# Fitting an antibody to the strands and helices of ZapA

An isoleucine on a strand stands out in this site, a purely hydrocarbon side chain close to a helical face rich in lysines. It belongs to the cell division protein ZapA from Cytophagia, and our sequence may cover just one domain.

The target: MSQKLPCNIILGIQALALKVQPEEEFCVRKAAKLVNELVKYYEKKTNQTDPGTVMAMVALDLAMCGIKFDNELDEHLHQTQTKNSELLELINSFSN

The starting antibody Fv: VH: QVQLLQSGAELVRPGSSVKISCKASGYDFDDYAMHWVKQRPGQGLEWIGQIKPYIGEAHYNGNFRDKATLTADKSSSTAYMHLSSLTSEDSAVYFCARMAYDEPYLDYWGQGTLVTVSA VL: DIQMTQSPASLSVSVGETVTITCRASENINEILIWYQQKQGKSPQLLVYAASYLADGVPSRFSGSGSGTQYSLKINSLQSEDFGSYYCQHYANGDITFGAGTKLEIK

Co-folded model of the target and the binder:
């Protein structure tokens, strides 16, 4: 993978000019879609349209989701290690 | 397939107003901003503004803030542009155009609506 | 306010020739630059995005290039269907700005 691809996206009203590895492009675009769906959700839920405020709410939501997912993975890994025979199947689900 | 169908040509008098419609089909109208663009005869493209249909929020080029009002009706998947206090300078073709979901370009355009302001 | 200076304003050329149209931004626009083609009496159509990527169905004789403040659209071996007007565009913070356009005419 020797060359990056241009990947211009919009998050809320902000355009970003990204250069991404080809294998990352799908994930970046899927993430942009998720961010914009959350922007729409929080604008509607709070009746708030200030771009900075809405994006702060989206960032907090995604960070909380990441922390909760990480905690759940740690619990599954601990249970697996206790049984002493299971591979890191929990980590494999992390790539979902 | 995505289609944007605009209302027909308008012949109007100075000082009046006009409302142009843009009916969207083939996609989820709420998910995409709708932009409006002016083109006077023999001139280039001039951006008027955009609207987010699901919240009704519009954002305008400063030159059009007192001229154009953008609205959207989610139930009919139709965007509207109201032009007020018309003068001969408002005679133009007006396009609606959809912003791509995740990129900063207009991917589908309406056919244009000719507005002629004539005494 | 970012200004887009497009040149030339018009160009008279023959089928088979190679044409370059330029678009200069008043500041770095980080390749957030789009080209549209508008044939006479028609709506604009997306031609190039991200400065250099061809939209679906655009012939390979078209190419976009540039970075920073300087951008170009090149048309190799012009065809009769390529005549019309060309516009560059950028996007920032909810706003769209178009270049003034380049009219490409048959010589």
């Amino acid at each position: 993978m020797s060359q990056k691809l241009p990947c211009n996206i919009i998050l809320g009203i902000q355009a970003l000019a990204l250069k991404v590895q080809p294998e990352e492009e799908f994930c970046v675009r899927k993430a942009a879609k998720l961010v914009n769906e959350l922007v729409k959700y929080y604008e509607k839920k709070t009746n708030q349209t200030d771009p900075g405020t809405v994006m702060a709410m989206v960032a907090l939501d995604l960070a909380m989701c990441g922390i909760k997912f990480d905690n759940e993975l740690d619990e599954h890994l601990h249970q697996t290690q206790t049984k002493n025979s299971e591979l890191l199947e929990l980590i494999n689900s992390f790539s979902n | 397939q995505v289609q944007l169908l605009q209302s027909g040509a308008e012949l109007v008098r100075p000082g009046s107003s006009v409302k142009i419609s843009c009916k969207a089909s083939g996609y989820d109208f709420d998910d995409y901003a709708m932009h409006w663009v002016k083109q006077r005869p023999g001139q280039g493209l001039e951006w008027i503004g955009q609207i987010k249909p699901y919240i009704g929020e519009a954002h305008y080029n400063g030159n059009f803030r007192d001229k154009a009002t953008l609205t959207a009706d989610k139930s009919s998947s139709t965007a509207y542009m109201h032009l007020s206090s018309l003068t001969s300078e408002d005679s133009a073709v007006y396009f609606c155009a959809r912003m791509a979901y995740d990129e900063p370009y207009l991917d589908y355009w309406g056919q244009g609506t000719l507005v002629t302001v004539s005494a | 306010d970012i200004q887009m200076t497009q040149s030339p304003a018009s160009l008279s050329v023959s089928v088979g020739e190679t044409v370059t149209i330029t678009c200069r931004a008043s500041e770095n626009i980080n390749e957030i630059l789009i080209w549209y083609q508008q044939k006479q009496g028609k709506s604009p159509q997306l031609l190039v995005y991200a400065a250099s990527y061809l939209a679906d169905g655009v012939p390979s004789r078209f190419s976009g290039s540039g970075s920073g403040t300087q951008y170009s659209l090149k048309i190799n071996s012009l065809q009769s269907e390529d005549f019309g007007s060309y516009y560059c565009q950028h996007y920032a913070n909810g706003d769209i700005t178009f270049g003034a356009g380049t009219k490409l005419e048959i010589k």

Every structure here, and every gain, loss or tie, is a computational estimate rather than a measurement. Binder residues are marked VH or VL and numbered sequentially along each chain; unmarked residues are ZapA's. Each variant is built on, and compared with, the best design so far, called the template.

## 1. How does VH Tyr54→Phe + VL Ile32→Thr alter recognition?

Predicted recognition worsens sharply. In the template, VH Tyr54 of CDR-H2 lies against Lys40 and Glu43 and hydrogen-bonds to the latter, while VL Ile32 of CDR-L1 covers Ala15 and Ala17. Phenylalanine lacks the hydroxyl and threonine offers less hydrophobic surface, but the variant has no reliable pose to show which matters.

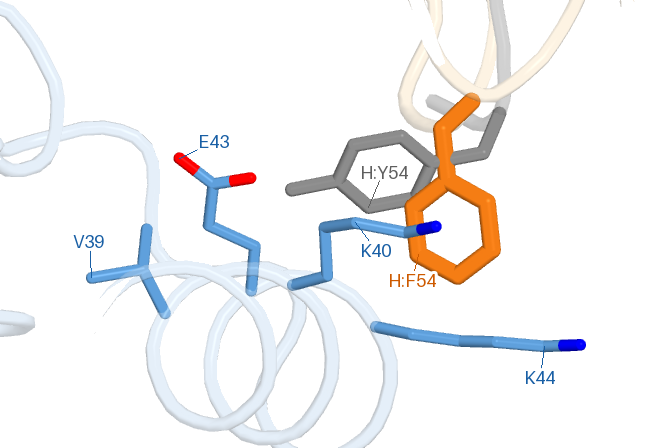
VH Tyr54→Phe beside Lys40, Glu43 and Lys44, with the old side chain gray, the new one orange and target residues blue. Here and below, any dashes link polar atoms that lie close in one sampled model; the text goes by what most predictions agree on, which may be fewer bonds.

## 2. Would VL Asn30→Glu + VL Asn93→Tyr lose grip on the target?

No, its modelled grip tightens. VL Asn93 of CDR-L3 only grazes Ile13 and Gln14, whereas tyrosine rests against Gln14. VL position 30 stays peripheral, brushing Asn8 as well as Ala17. The ring's broader surface may help, though the replacements are not tested separately. Both enter the template.

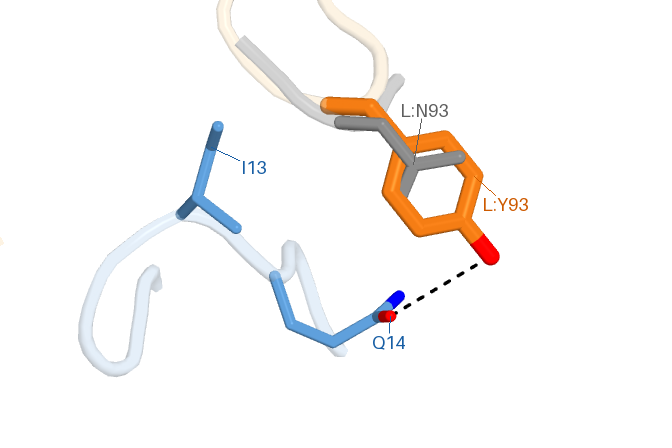
VL Asn93→Tyr near Ile13 and Gln14.

## 3. Does VH Asp30→Thr + VH Asp102→Asn raise binding?

It doesn't; predicted binding is flat. VH Asn102 in CDR-H3 keeps the backbone-to-backbone hydrogen bond with Ile10 and adds a bond to Asn36. VH Thr30 skims Lys40, where aspartate had no steady contact. The additions bring no net benefit, so the template stays.

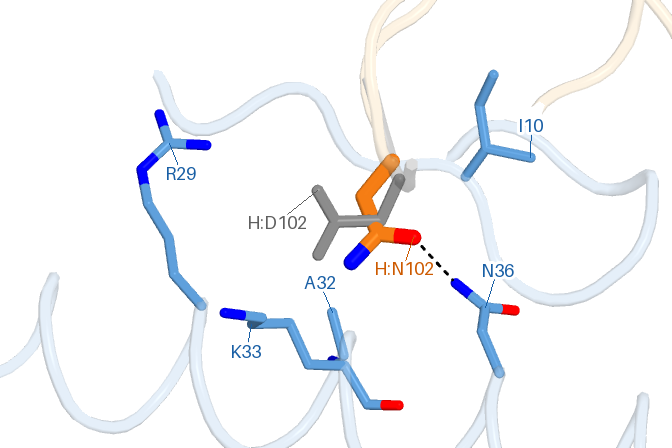
VH Asp102→Asn near Ile10, Lys33 and Asn36.

## 4. How does VL Ile32→Thr alone alter recognition?

Predicted recognition worsens. Threonine holds Ala17 but lets go of Ala15, despite a new hydrogen bond elsewhere from VH Glu57 to Thr49. Two alanine methyl groups probably suit a larger, nonpolar partner. The drop is milder than in variant 1, suggesting that VH Phe54 also cost something there, although the templates differ.

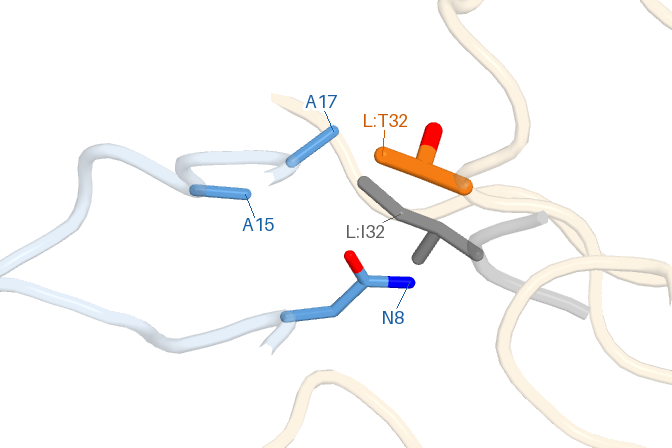
VL Ile32→Thr facing Asn8, Ala15 and Ala17.

## 5. Would VH Tyr101→Asp + VL Tyr91→Leu lose grip?

Yes, its computed grip loosens, and its placement becomes uncertain. VH Tyr101 in CDR-H3 had leaned on Lys33 and Asn36. VL Tyr91 in CDR-L3 had covered Ile10 and Ala15 and hydrogen-bonded to the Ile13 backbone, which a leucine side chain cannot do. Losing either ring could be responsible.

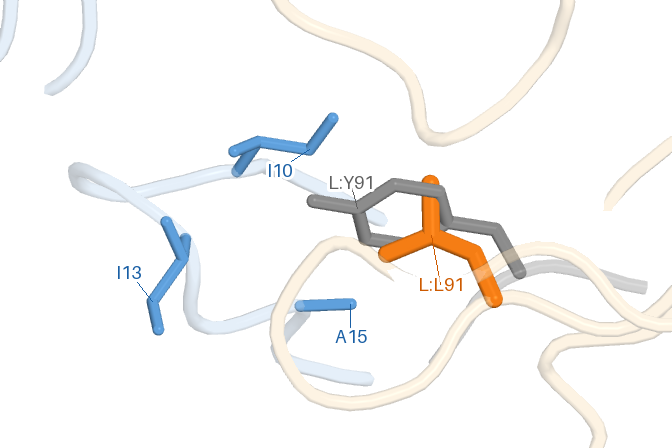
VL Tyr91→Leu beside Ile10, Ile13 and Ala15.

## 6. Does VH Asp102→Tyr + VL Glu31→Gln raise binding?

It doesn't; it lowers predicted binding. VH Tyr102 preserves the Ile10 backbone bond and settles against Lys33. In CDR-L1, VL Gln31 gives up glutamate's salt bridge with Lys19 and the backbone hydrogen bond to Asn8, leaving faint contact with both. Those losses may outweigh the new packing, or the bulky ring may itself fit poorly.

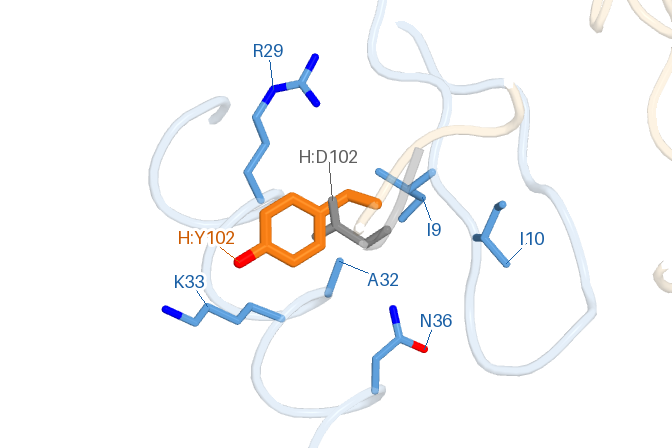
VH Asp102→Tyr near Ile10, Lys33 and Asn36.

## 7. How does VH Asp31→His + VL Tyr91→Gly alter recognition?

Modelled recognition is far worse, with no dependable pose. VH Asp31 of CDR-H1 only brushes Lys40 in this template, while glycine strips away the whole side chain that served Ile10, Ile13 and Ala15. That makes VL position 91 the likelier cause, though it is not isolated.

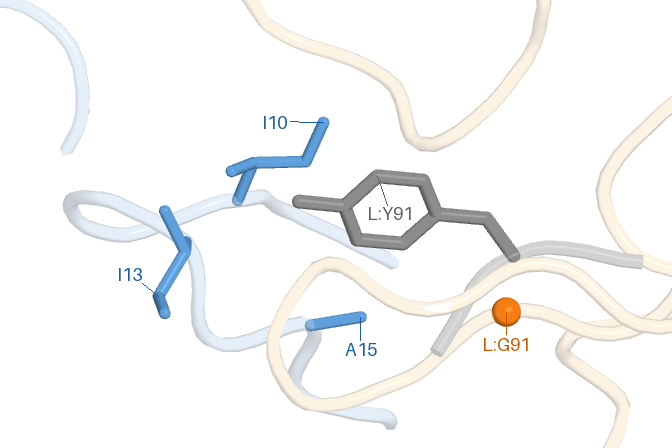
VL Tyr91→Gly beside Ile10, Ile13 and Ala15.

## 8. Would VH Tyr54→Lys lose grip?

Yes, its predicted grip loosens greatly, and no convincing pose emerges. The tyrosine had spanned Lys40, Glu43 and Lys44 while hydrogen-bonding to Glu43. Lysine could in principle pair with that glutamate, but it brings a positive charge near two target lysines and no flat ring. This patch seems to favor an aromatic side chain with a hydrogen-bond donor.

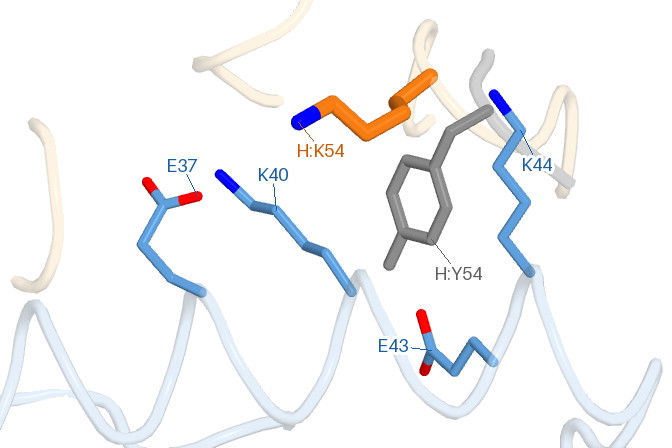
VH Tyr54→Lys near Lys40, Glu43 and Lys44.

## 9. Does VH Ile55→Asn + VH Tyr101→Leu raise binding?

It doesn't; computed binding falls. VH position 55 in CDR-H2 goes from packing against Glu43 to skimming it and Thr49. VH Leu101 merely grazes Ile10 and Asn36, where tyrosine sat against Lys33 and Asn36. The neighboring VH Asp102 also loses its Ile10 backbone bond, hinting that the loop has shifted.

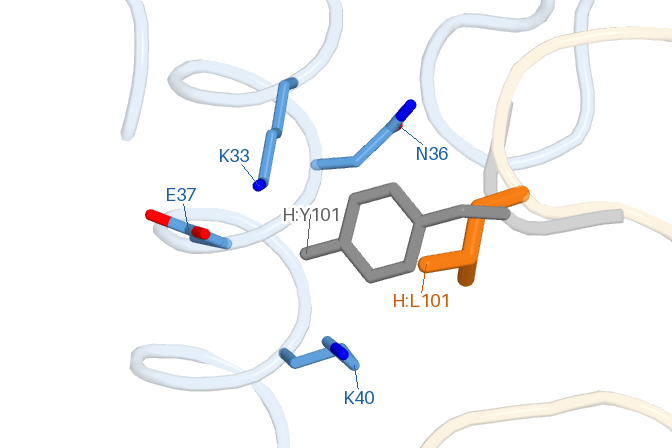
VH Tyr101→Leu near Lys33, Asn36 and Lys40.

## 10. How does VL Ile32→Ser alter recognition?

Predicted recognition worsens. Serine abandons both Ala15 and Ala17 and only brushes Asn8, and new packing between VH Ile55 and Thr49 does not compensate. As with threonine, a small polar side chain appears to cover this strand poorly.

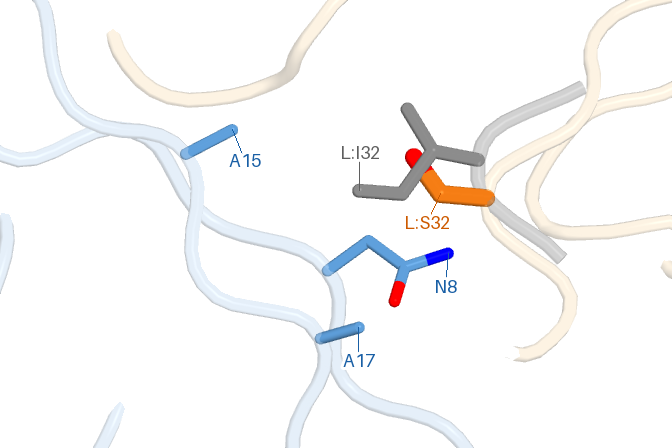
VL Ile32→Ser facing Asn8, Ala15 and Ala17.

## 11. Would VL Glu31→Gly lose grip?

No, its modelled grip tightens. The Lys19 salt bridge disappears, but the backbone bond to Asn8 survives, unlike in variant 6. VL Tyr53 of CDR-L2 gains a hydrogen bond to the Pro6 backbone, and VH Tyr101 reaches Lys40. Glycine's flexibility may let the light chain settle more snugly. It joins the template.

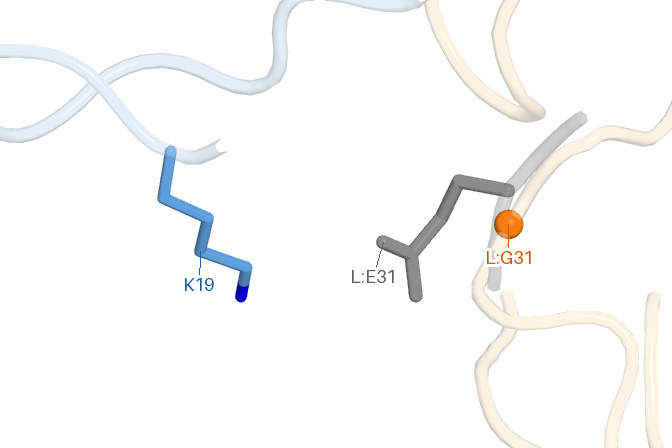
VL Glu31→Gly near Lys19.

## 12. Does VH Pro104→Phe + VL Tyr91→Val raise binding?

It doesn't; predicted binding drops steeply, and the complex cannot be placed with confidence. Both original residues press on Ile10, with VH Pro104 of CDR-H3 also meeting Asn8. Swapping a compact proline for a large ring while shrinking the tyrosine probably spoils their shared fit.

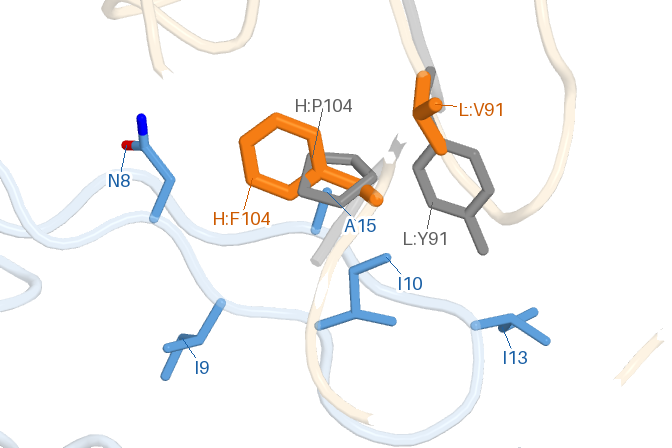
VH Pro104→Phe + VL Tyr91→Val around Asn8, Ile10, Ile13 and Ala15.

## 13. How does VL Ile32→Leu alter recognition?

Computed recognition worsens. Leucine keeps both alanines and adds Asn8, but VH Pro104 loses Asn8 and VL Tyr53 loses its Pro6 hydrogen bond. Hydrophobicity alone is apparently insufficient: leucine branches farther from the backbone and may nudge its neighbors aside.

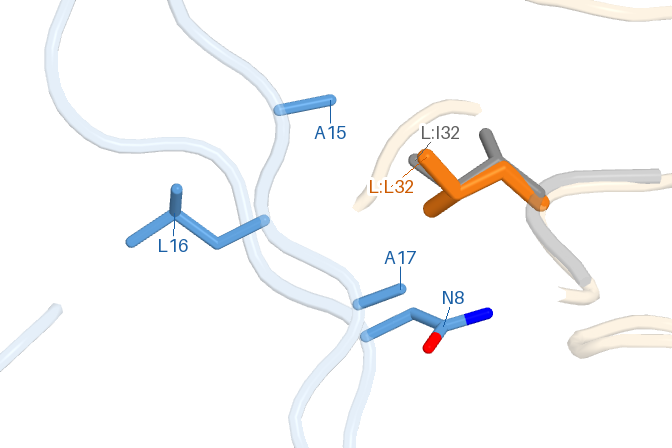
VL Ile32→Leu facing Asn8, Ala15 and Ala17.

## 14. Would VL Ala92→Val lose grip?

No, its predicted grip stays about the same. Neither side chain makes steady contact with ZapA, so the extra bulk in CDR-L3 presumably has nothing to meet. The template keeps alanine.

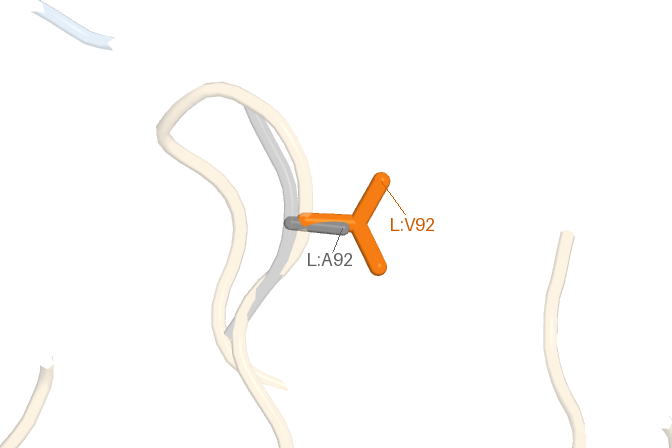
VL Ala92→Val, with no target residue close enough to draw.

## 15. Does VH Tyr54→Asp + VH Ile55→Tyr raise binding?

It doesn't; it greatly lowers modelled binding. VH Asp54 forms a salt bridge with Lys40 but drops the contacts with Glu43, while VH Tyr55 lies against Glu43 and Thr49. Elsewhere, VH Lys52 loses its Glu43 salt bridge and VH Tyr101 leaves Asn36 and Lys40. One new charge pair and a ring next door seem unable to replace the original network.

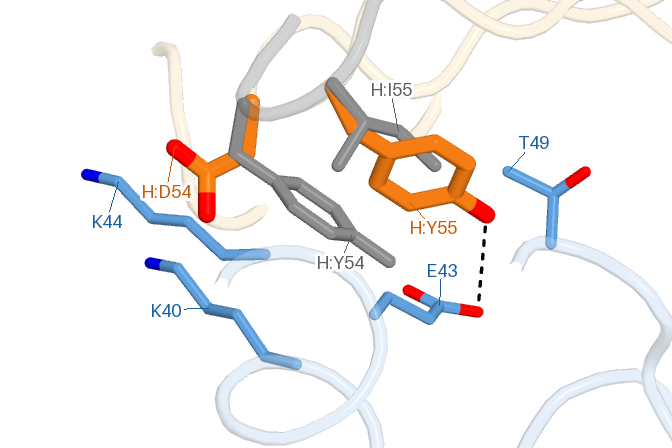
VH Tyr54→Asp + VH Ile55→Tyr along Lys40, Glu43, Lys44 and Thr49.

## 16. How does VH Glu57→Tyr + VL Glu30→Trp alter recognition?

Predicted recognition worsens. VH Tyr57 in CDR-H2 keeps the packing on Thr49 and removes a negative charge near Glu43, while VL Trp30 grazes Ala17 just as glutamate did. These contacts do not explain the decline.

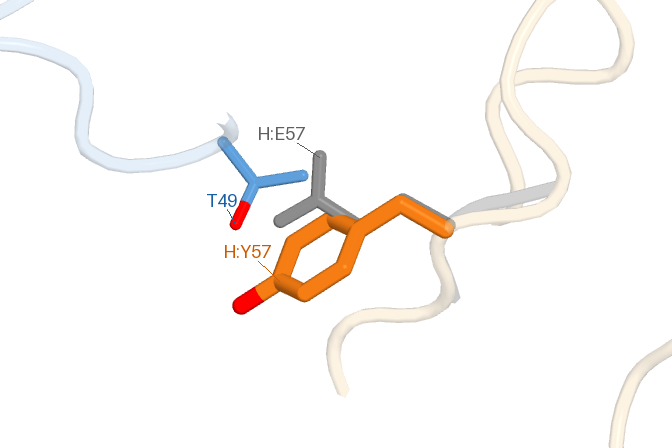
VH Glu57→Tyr beside Thr49.

## 17. Would VH Glu103→Leu lose grip?

No, its computed grip tightens. This CDR-H3 position trades a salt bridge with Arg29 for light contact with Asn8, Ile10 and Arg29. VH Asp30 and VH Tyr101 gain backbone hydrogen bonds to Lys40 and Asn36, respectively, and VH Asp102 meets Ala32. Meanwhile, VH Tyr101 leaves Lys33 and Lys40, and VH Pro104 leaves Asn8.

The benefit may come from reseating the loop, or from avoiding a partly buried charge near Ile10. Leucine enters the template.

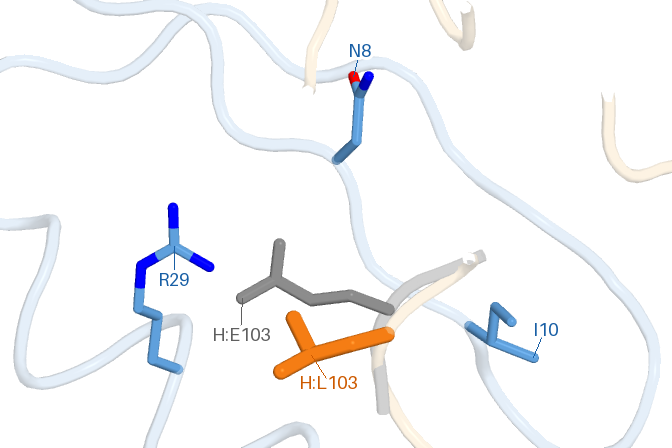
VH Glu103→Leu near Asn8, Ile10 and Arg29.

## 18. Does VH Glu57→Asn + VH Met99→Arg raise binding?

It does, by prediction. VH Asn57 still rests on Thr49, losing a hydrogen bond there but shedding the like charge near Glu43. VH Arg99 in CDR-H3 brushes Ile10, where methionine had no steady contact. VL Glu30 now packs against Ala17, while VL Ile32 loses Ala15 and VH Tyr101 loses its Asn36 bond.

Reduced repulsion may contribute, but variant 16 also removed that charge and fared worse, so neither replacement can claim the credit. Both are kept.

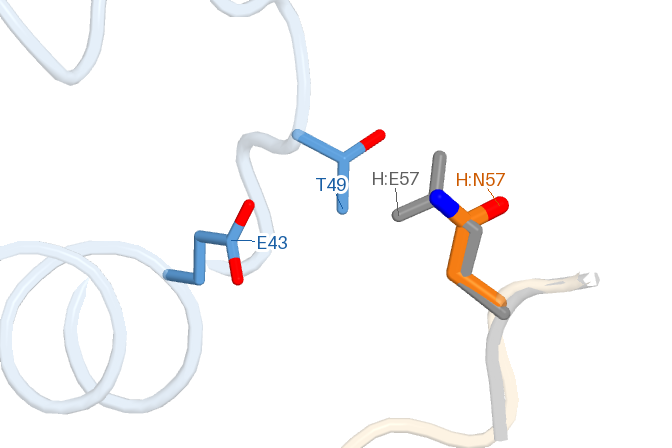
VH Glu57→Asn near Glu43 and Thr49.

## What ZapA wants from a binder

Variant 18 is the best overall, with a confidently modelled interface and predicted binding far better than the start. It carries VH Glu57→Asn + VH Met99→Arg + VH Glu103→Leu + VL Asn30→Glu + VL Glu31→Gly + VL Asn93→Tyr.

Its sequence: VH: QVQLLQSGAELVRPGSSVKISCKASGYDFDDYAMHWVKQRPGQGLEWIGQIKPYIGNAHYNGNFRDKATLTADKSSSTAYMHLSSLTSEDSAVYFCARRAYDLPYLDYWGQGTLVTVSA VL: DIQMTQSPASLSVSVGETVTITCRASENIEGILIWYQQKQGKSPQLLVYAASYLADGVPSRFSGSGSGTQYSLKINSLQSEDFGSYYCQHYAYGDITFGAGTKLEIK

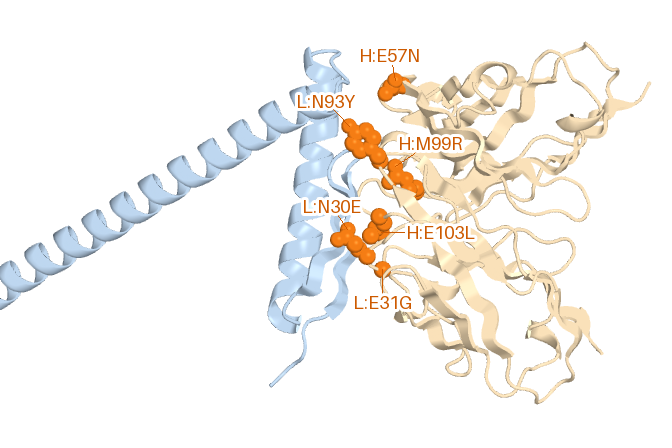
The final complex, with ZapA pale blue, the binder pale orange and side chains that differ from the start as orange spheres.

On the helical face, the predictions favor tyrosine at VH 54, lying across Lys40, Glu43 and Lys44 and hydrogen-bonding to Glu43. Salt bridges from VH Asp31 to Lys40 and VH Lys52 to Glu43 flank it, while VH Ile55 and VH Tyr101 supply packing.

On the strands, they favor isoleucine specifically at VL 32, VL Tyr91 and VH Pro104 around Ile10, and a backbone bond to Ile10 from VH 102, though the evidence for the last three comes from paired replacements. Glycine at VL 31 and leucine at VH 103 each outperform a salt-bridging glutamate.

The predictions argue against a charge at VH 54, a smaller or differently branched side chain at VL 32, and giving up the rings at VL 91 or VH 101. Above all, they discourage adding a contact at the expense of its neighbors' fit.